# Nanobody design against an alphaproteobacterial glutamate–tRNA ligase

A leucine on one of the target's helices marks this site, offering a nonpolar side chain for a binder to gather around. The target is glutamate–tRNA ligase from Alphaproteobacteria, possibly just one domain of it, and the binder is a 118-residue nanobody. All structures and binding outcomes here are computed, and none is measured.

Target sequence: MTPVIEDAAFAAAALELLPETIDADAWSAWTSAVKDKTGAKGKGLFMPLRLILTGQAHGPDMAAMIPLIGRERMIQRLKGETA

Starting nanobody: QVQLQESGGGLVQAGGSLRLSCAGSGRMSGIDVMAWFRQAPGKEREFVSSITMSNGKTVYRDSVKGRFTIARDNAANAVYLQMNSLKPEDTAVYYCAALDYRTIEVYWGQGTQVTVSS

A model of the two together, with the target as the first chain:
Amino acid sequence: MTPVIEDAAFAAAALELLPETIDADAWSAWTSAVKDKTGAKGKGLFMPLRLILTGQAHGPDMAAMIPLIGRERMIQRLKGETA
Amino acid sequence: QVQLQESGGGLVQAGGSLRLSCAGSGRMSGIDVMAWFRQAPGKEREFVSSITMSNGKTVYRDSVKGRFTIARDNAANAVYLQMNSLKPEDTAVYYCAALDYRTIEVYWGQGTQVTVSS
């Protein structure tokens, strides 16, 4: 699935803030950091990240998926590359 | 395309142990990470632990760290969850999940009930 990036500046900020380890707490910590940096909140925060990481508007909880995707693949998708 | 079958659930006293198994079949070539989730009555399904099949790296939710151990068997396309020092709050249906890293598609087993009596 090709990443969906509607806002390149947002994706770049999210990439910059990506935790070193994508563990059980990674989604919460990462989204909090992105919110603080960009001012995005609610659906304006979570939906863009979901579209980038999955190419889809819906699916399993992001916190459940991103430990499975792995950091390197998340970096690629945040850059707009299919991974 | 991918089928996951859990086993090993049951009734156990608090402080006891159980070992869950998840066997994968079908198009497993795209499955690199497998995970356990659980769902208690009236609650949402939650991530418990994962393991990357290619390198053995694991992830645990804080509440199970030190008590639960996920393990893999690449030849069998299987993962296991050793659950020690069980507590009543661990009572749930435990689901095996697998993520296809090429499509980001996630596959689920049917679940196995774990009941911890006090």

Numbering runs sequentially along each chain, not by an antibody scheme. The leucine is target Leu68. In the starting design, binder Val33 and Ala35 in CDR1 rest against it, as does Leu99 in CDR3. Binder Leu99 and Ile104 touch target Ile69, and binder Tyr101 makes a backbone hydrogen bond to target Arg73. Framework residues Phe37 and Phe47 cover target Ala64 and Pro67, respectively. Each variant is built on the running best, initially the starting design, and all substitutions are in the binder.

Variant 1. Ser50→Phe replaces a small CDR2 residue that only grazes target Leu68. Think of it as a predicted downgrade to binding. The variant has no reliable modelled placement on the target, possibly because the ring needs more room than this position offers.

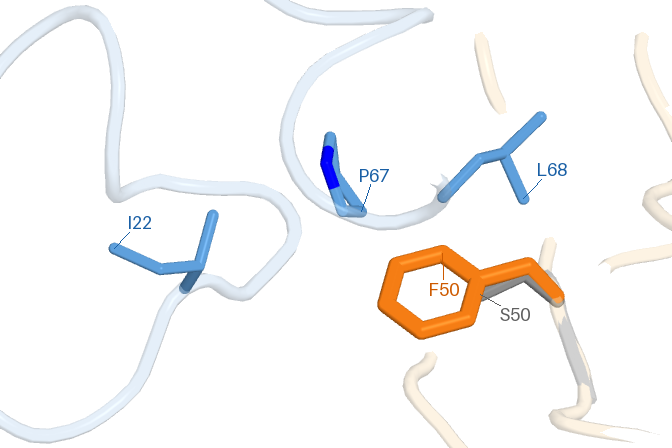
Ser50→Phe is overlaid on the earlier pose near target Ile22, Pro67 and Leu68, with the old side chain gray, the new one orange and target residues blue. Only one of the repeated predictions is pictured each time, with dashes for its possible hydrogen bonds; a bond that most other predictions lack is treated as absent in the text.

Variant 2. Ser50→Met puts a flexible chain at the same spot on the edge of target Leu68. The binder is predicted to be looser than the running best. Its placement is again uncertain, and the two results together suggest that large nonpolar groups fit poorly here, whether rigid or flexible.

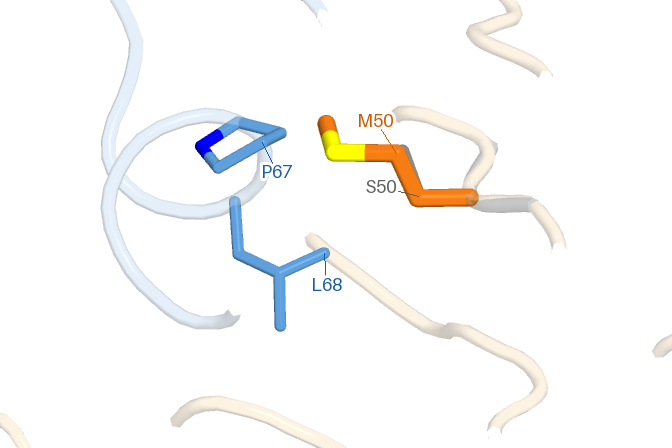
Ser50→Met is overlaid on the earlier pose beside target Pro67 and Leu68.

Variant 3. Leu99→Tyr changes the CDR3 residue lying against target Leu68 and Ile69. Carrying it, the binder is impaired in predicted binding relative to the running best. No dependable pose emerges. A long, flat ring with a polar tip may match this aliphatic surface less well than leucine does.

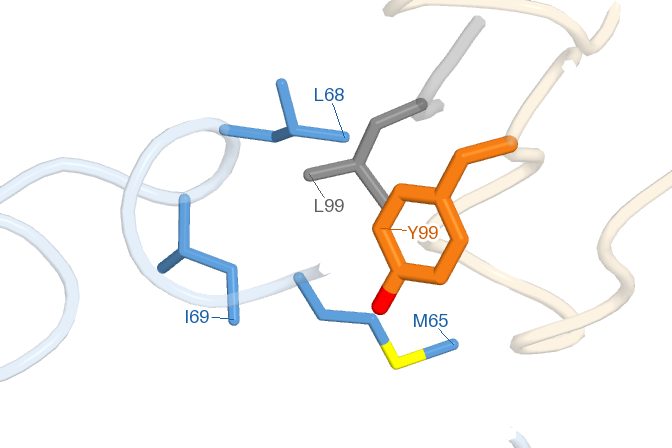
Leu99→Tyr is shown with target Met65, Leu68 and Ile69.

Variant 4. Leu99→His brings a smaller ring to the same contact with target Leu68 and Ile69. This counts as a downgrade in computed binding. The new contacts cannot be assigned with confidence, but histidine is planar and partly polar like tyrosine, so the position probably prefers an aliphatic side chain.

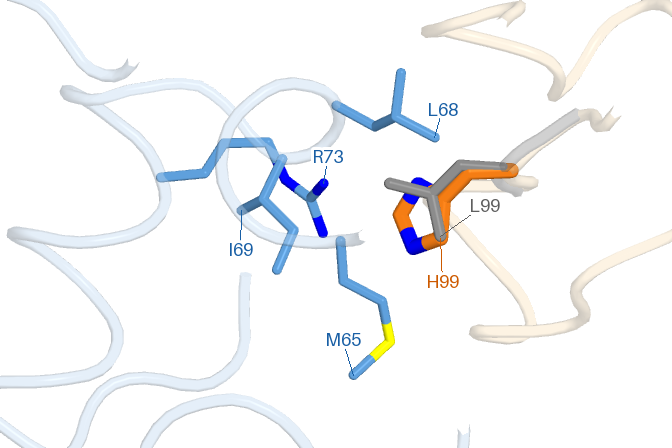
Leu99→His is overlaid on the earlier pose with target Met65, Leu68, Ile69 and Arg73.

Variant 5. Ile104→Met and Val106→Ile come together in CDR3, where Ile104 touches target Ile69 and Val106 has no consistent partner. Predicted binding is probably looser than that of the running best. The pose is too uncertain to explain why, and neither substitution can be singled out.

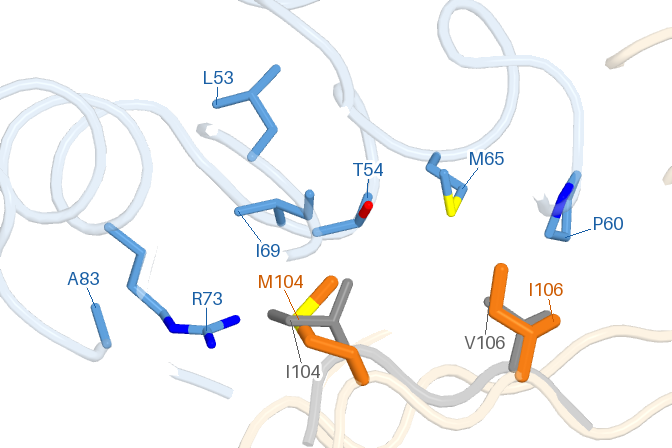
Ile104→Met and Val106→Ile are overlaid on the earlier pose near target Thr54, Pro60, Met65 and Ile69.

Variant 6. Ile104→His swaps the branched side chain on target Ile69 for a polar ring. With this change, modelled binding is impaired relative to the running best. The binder finds no convincing placement, perhaps because histidine is costly to strip of water against a nonpolar partner.

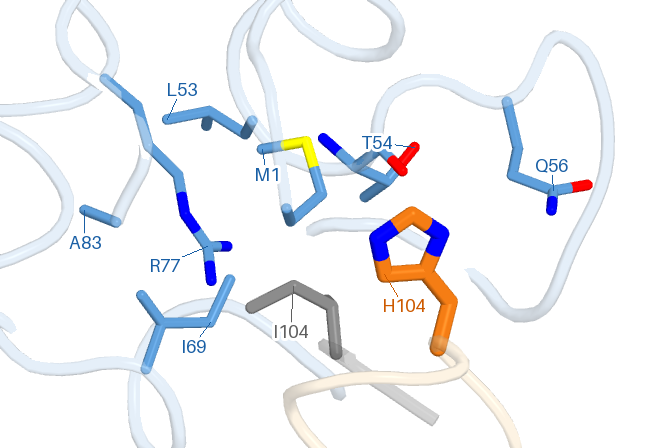
Ile104→His is shown among target Met1, Leu53, Thr54, Gln56 and Ile69.

Variant 7. Val106→Trp places the largest side chain at a CDR3 position with no lasting target contact. Think of it as a downgrade to expected binding. There is no trustworthy pose to inspect, though the indole may be too bulky. The starting design remains the running best.

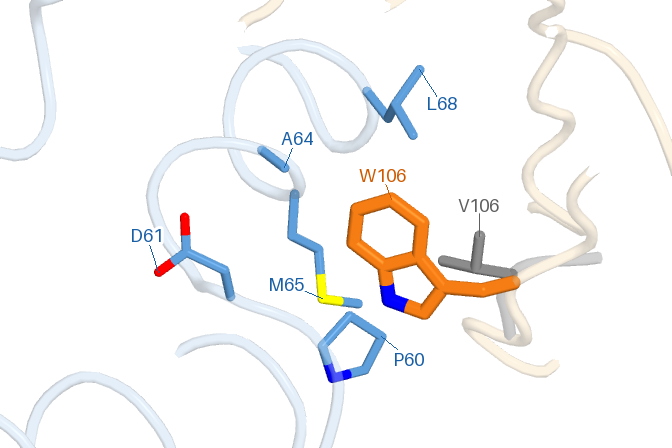
Val106→Trp is shown with target Pro60, Asp61, Ala64, Met65 and Leu68.

Variant 8. Thr52→Glu in CDR2 and Val106→Ile in CDR3 both replace residues without a steady hold on the target. The binder is predicted to be far tighter than the running best, and both substitutions are carried forward. The pose shifts, and Ile106 settles against target Pro60, Ala64, Met65 and Leu68. Salt bridges form from binder Asp32 to target Arg73 and from binder Lys57 to target Glu72, while binder Tyr101 hydrogen-bonds to the backbone of target Leu53. Binder Phe47 and Val59 leave target Ala24, and binder Asp62 no longer sits near the like charge of target Asp25. Better packing and charge pairing plausibly explain the gain. Although Glu52 has no steady contact, it may influence the pose, so the credit belongs to the pair.

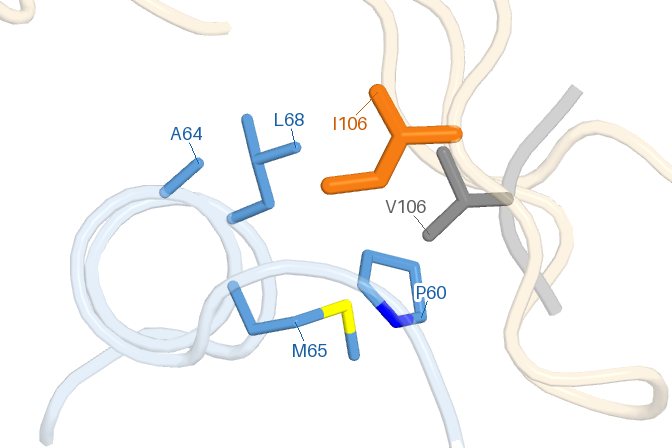
Val106→Ile is shown with target Pro60, Ala64, Met65 and Leu68.

Variant 9. Ile106→Tyr alters the residue now seated on target Pro60, Ala64, Met65 and Leu68. Carrying it, the binder is severely impaired in predicted binding. No reliable pose remains. Together with the earlier tryptophan, this suggests that large aromatic rings do not fit at this position.

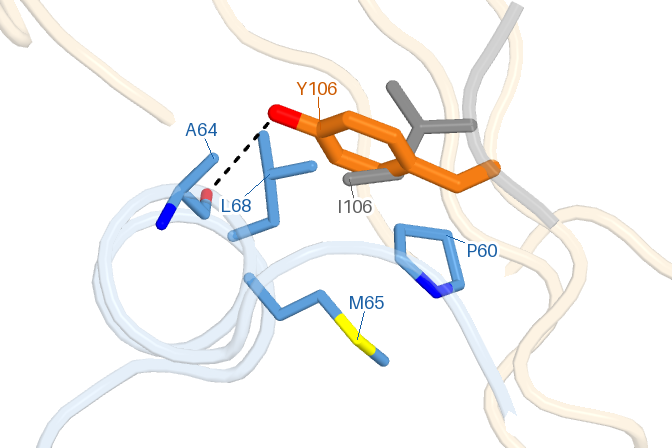
Ile106→Tyr is shown beside target Pro60, Ala64, Met65 and Leu68.

Variant 10. Tyr101→Trp enlarges a CDR3 ring that touches target Met1, Met65, Ile69, Arg73 and Arg77, and hydrogen-bonds to Arg77 and the Leu53 backbone. Think of it as roughly neutral for predicted binding, so the running best keeps tyrosine. Tryptophan loses the hydrogen bonds and the Met1 contact but retains the other packing. Either those bonds add little or the broader ring makes up for them.

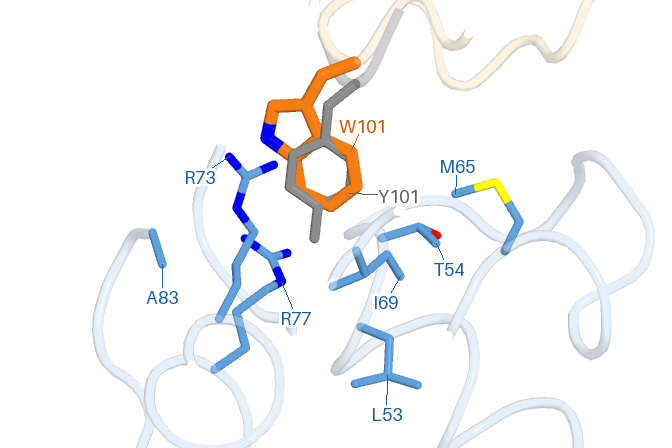
Tyr101→Trp is shown with target Leu53, Met65, Ile69, Arg73 and Arg77.

Variant 11. Leu99→Val shortens a side chain on target Met65 and Leu68, while Tyr101→Phe removes the hydroxyl from the residue bonded to target Leu53 and Arg77. Predicted binding is about on par with the running best, and the pair is not kept. Val99 holds the same partners, and Phe101 lies on target Met65, Leu68, Ile69 and Arg73. Binder Glu52 takes over from Asp32 in bridging to target Arg73, and binder Ile104 reaches target Pro60. Preserving aliphatic and aromatic character at the two positions seems sufficient in this combination.

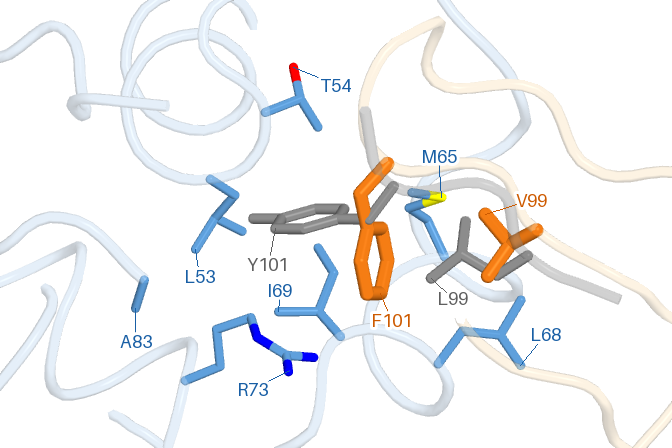
Leu99→Val and Tyr101→Phe are shown with target Met65, Leu68, Ile69 and Arg73.

Variant 12. Tyr101→Ile removes the ring lying along target Ile69 and Arg73, and Ile104→Leu moves the branch of a side chain now touching target Met1, Thr54, Gln56 and Met65. With both, the binder is greatly impaired in modelled binding. It has no credible placement. Loss of the ring is a plausible cause, but the altered shape at binder position 104 could also contribute.

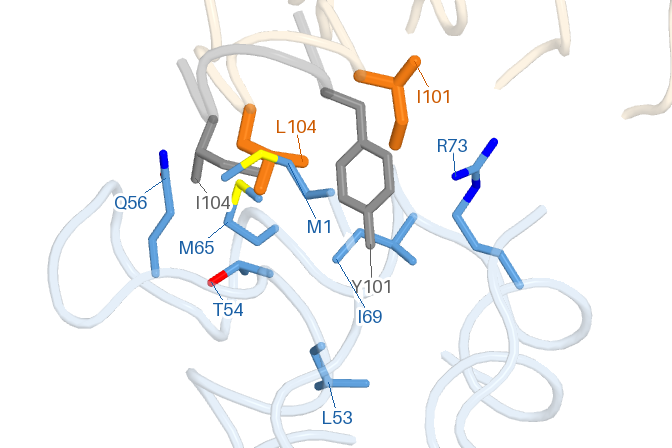
Tyr101→Ile and Ile104→Leu are shown with target Met1, Thr54, Gln56, Met65, Ile69 and Arg73.

Variant 13. Tyr101→Leu, on its own, replaces the ring that spans target Met1, Met65, Ile69, Arg73 and Arg77. This is a downgrade to predicted binding. Leucine retains only Met1 and Arg73 and makes neither hydrogen bond, and the Arg73 salt bridge passes from binder Asp32 to Glu52. Since tryptophan also lacks those bonds at no evident cost, reduced packing is the likelier reason.

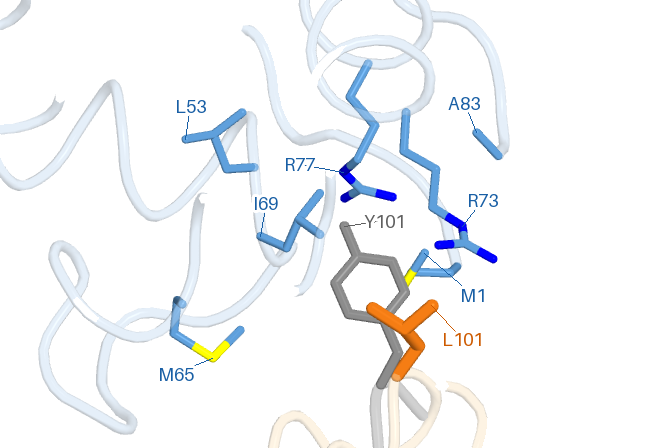
Tyr101→Leu is shown with target Met1, Met65, Ile69, Arg73 and Arg77.

Variant 14. Val33→Ala trims a CDR1 side chain resting on target Leu68. The binder is expected to be far looser than the running best. Its pose becomes uncertain, which suggests that valine's methyl groups help cover the leucine or brace the neighbouring binder loops.

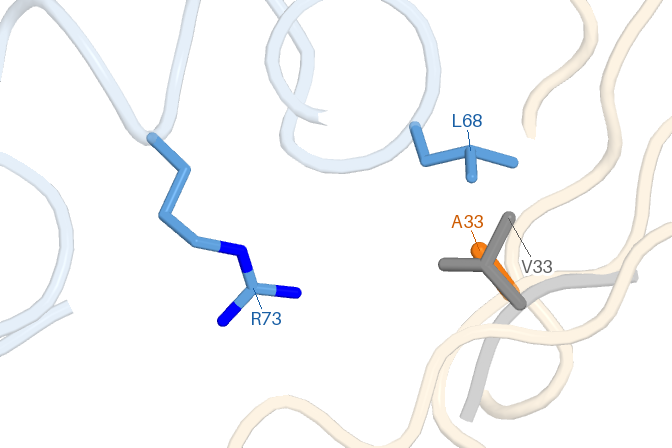
Val33→Ala is shown with target Leu68 and Arg73.

Variant 15. Glu52→Ile in CDR2 and Asp100→Glu in CDR3 change acidic residues that have no regular target partner. Carrying both, the binder is strongly impaired in computed binding. Neither new residue engages the target steadily. Binder Ala35 gains contact with target Leu68, but binder Asp32 loses its salt bridge, and binder Tyr101 loses target Ile69 and its bond to Leu53. The effect appears indirect, perhaps through charge or loop shape, and cannot be assigned to either substitution.

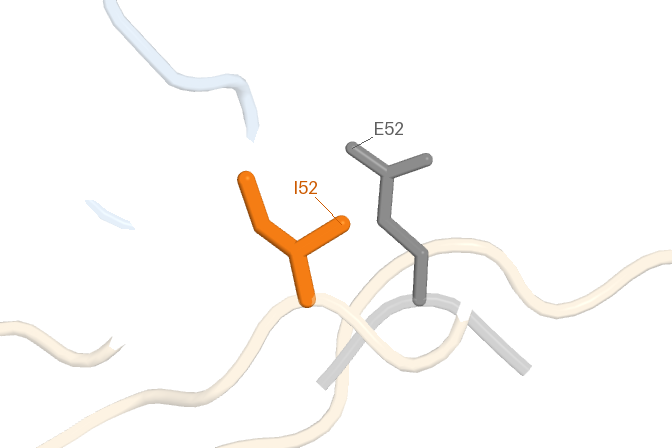
Glu52→Ile is shown with no target residue near enough to draw.

Variant 16. Tyr101→Phe changes the residue bonded to target Leu53 and Arg77, and Ile104→Val shortens the one on target Met1, Thr54, Gln56 and Met65. Think of the pair as a predicted downgrade to binding. Phe101 keeps most of the ring's packing without the hydrogen bonds, while Val104 reaches only Thr54 and Gln56, so neither touches Met65. Binder Glu52 again replaces Asp32 at target Arg73. Phenylalanine is tolerated in variant 11, which points toward the shorter valine without isolating it.

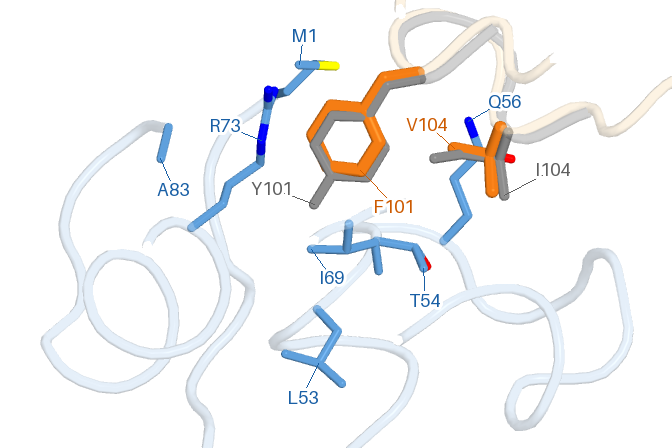
Tyr101→Phe and Ile104→Val are shown with target Met1, Thr54, Gln56, Ile69 and Arg73.

Variant 17. Ile104→Met puts a longer, unbranched chain in place of the one touching target Met1, Thr54, Gln56 and Met65. The binder is predicted to be tighter and becomes the running best. Met104 keeps all these partners except Gln56, which gains a backbone hydrogen bond with binder Thr103. Binder Tyr101 gives up target Met65 and its bond to Leu53. Methionine's flexibility may let the loop settle more comfortably. The same substitution appears in variant 5, which lacks only Glu52, so its value may depend on that residue and the shifted pose.

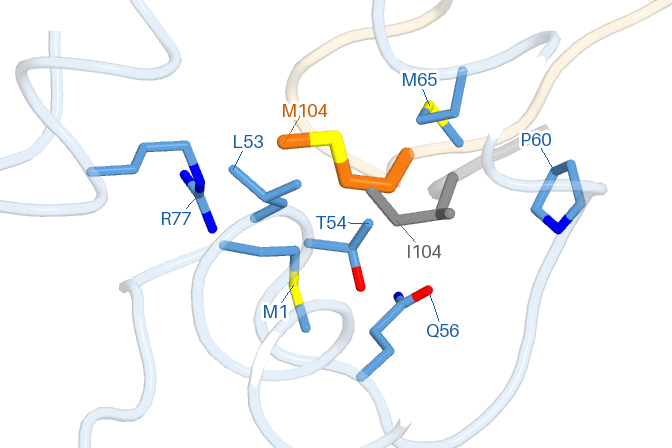
Ile104→Met is shown with target Met1, Thr54, Gln56, Pro60 and Met65.

The best design overall is variant 17, which carries Thr52→Glu, Ile104→Met and Val106→Ile. It is predicted to bind far better than the starting design, and its interface is modelled with moderate confidence.

Final nanobody: QVQLQESGGGLVQAGGSLRLSCAGSGRMSGIDVMAWFRQAPGKEREFVSSIEMSNGKTVYRDSVKGRFTIARDNAANAVYLQMNSLKPEDTAVYYCAALDYRTMEIYWGQGTQVTVSS

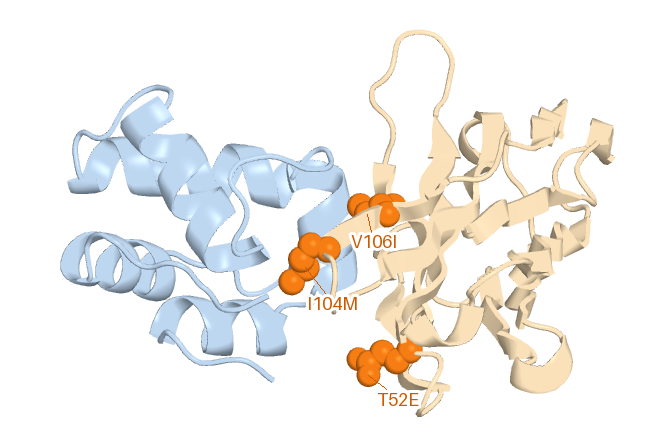
The final complex is shown with the target pale blue, the binder pale orange and the side chains that differ from the start as orange spheres.

For this target, the predictions favor a nonpolar core of moderately sized side chains around target Leu68. Binder position 106 suits isoleucine, which spans target Pro60, Ala64, Met65 and Leu68. Binder position 99 suits leucine, with valine tolerated in one pairing. Framework Phe37, Phe47 and Trp108 extend this cover over target Ala64 and Pro67. Binder Val33 is worth keeping, although it is not among the final design's steady contacts.

Beside that core, the predictions favor an aromatic ring at binder position 101, against target Ile69 and Arg73, and methionine at 104, reaching target Met1, Thr54 and Met65. Binder Asp32 and Lys57 supply complementary charges to target Arg73 and Glu72, and binder Glu52 seems to help despite having no steady contact in the final pose.

The modelled results argue against bulky or polar rings at binder positions 99 and 106, aliphatic replacements at 101 and alanine at 33. In the starting pose, they also disfavor large nonpolar residues at 50 and histidine at 104. Shortening 104 to valine is suspect, though it appears only in combination.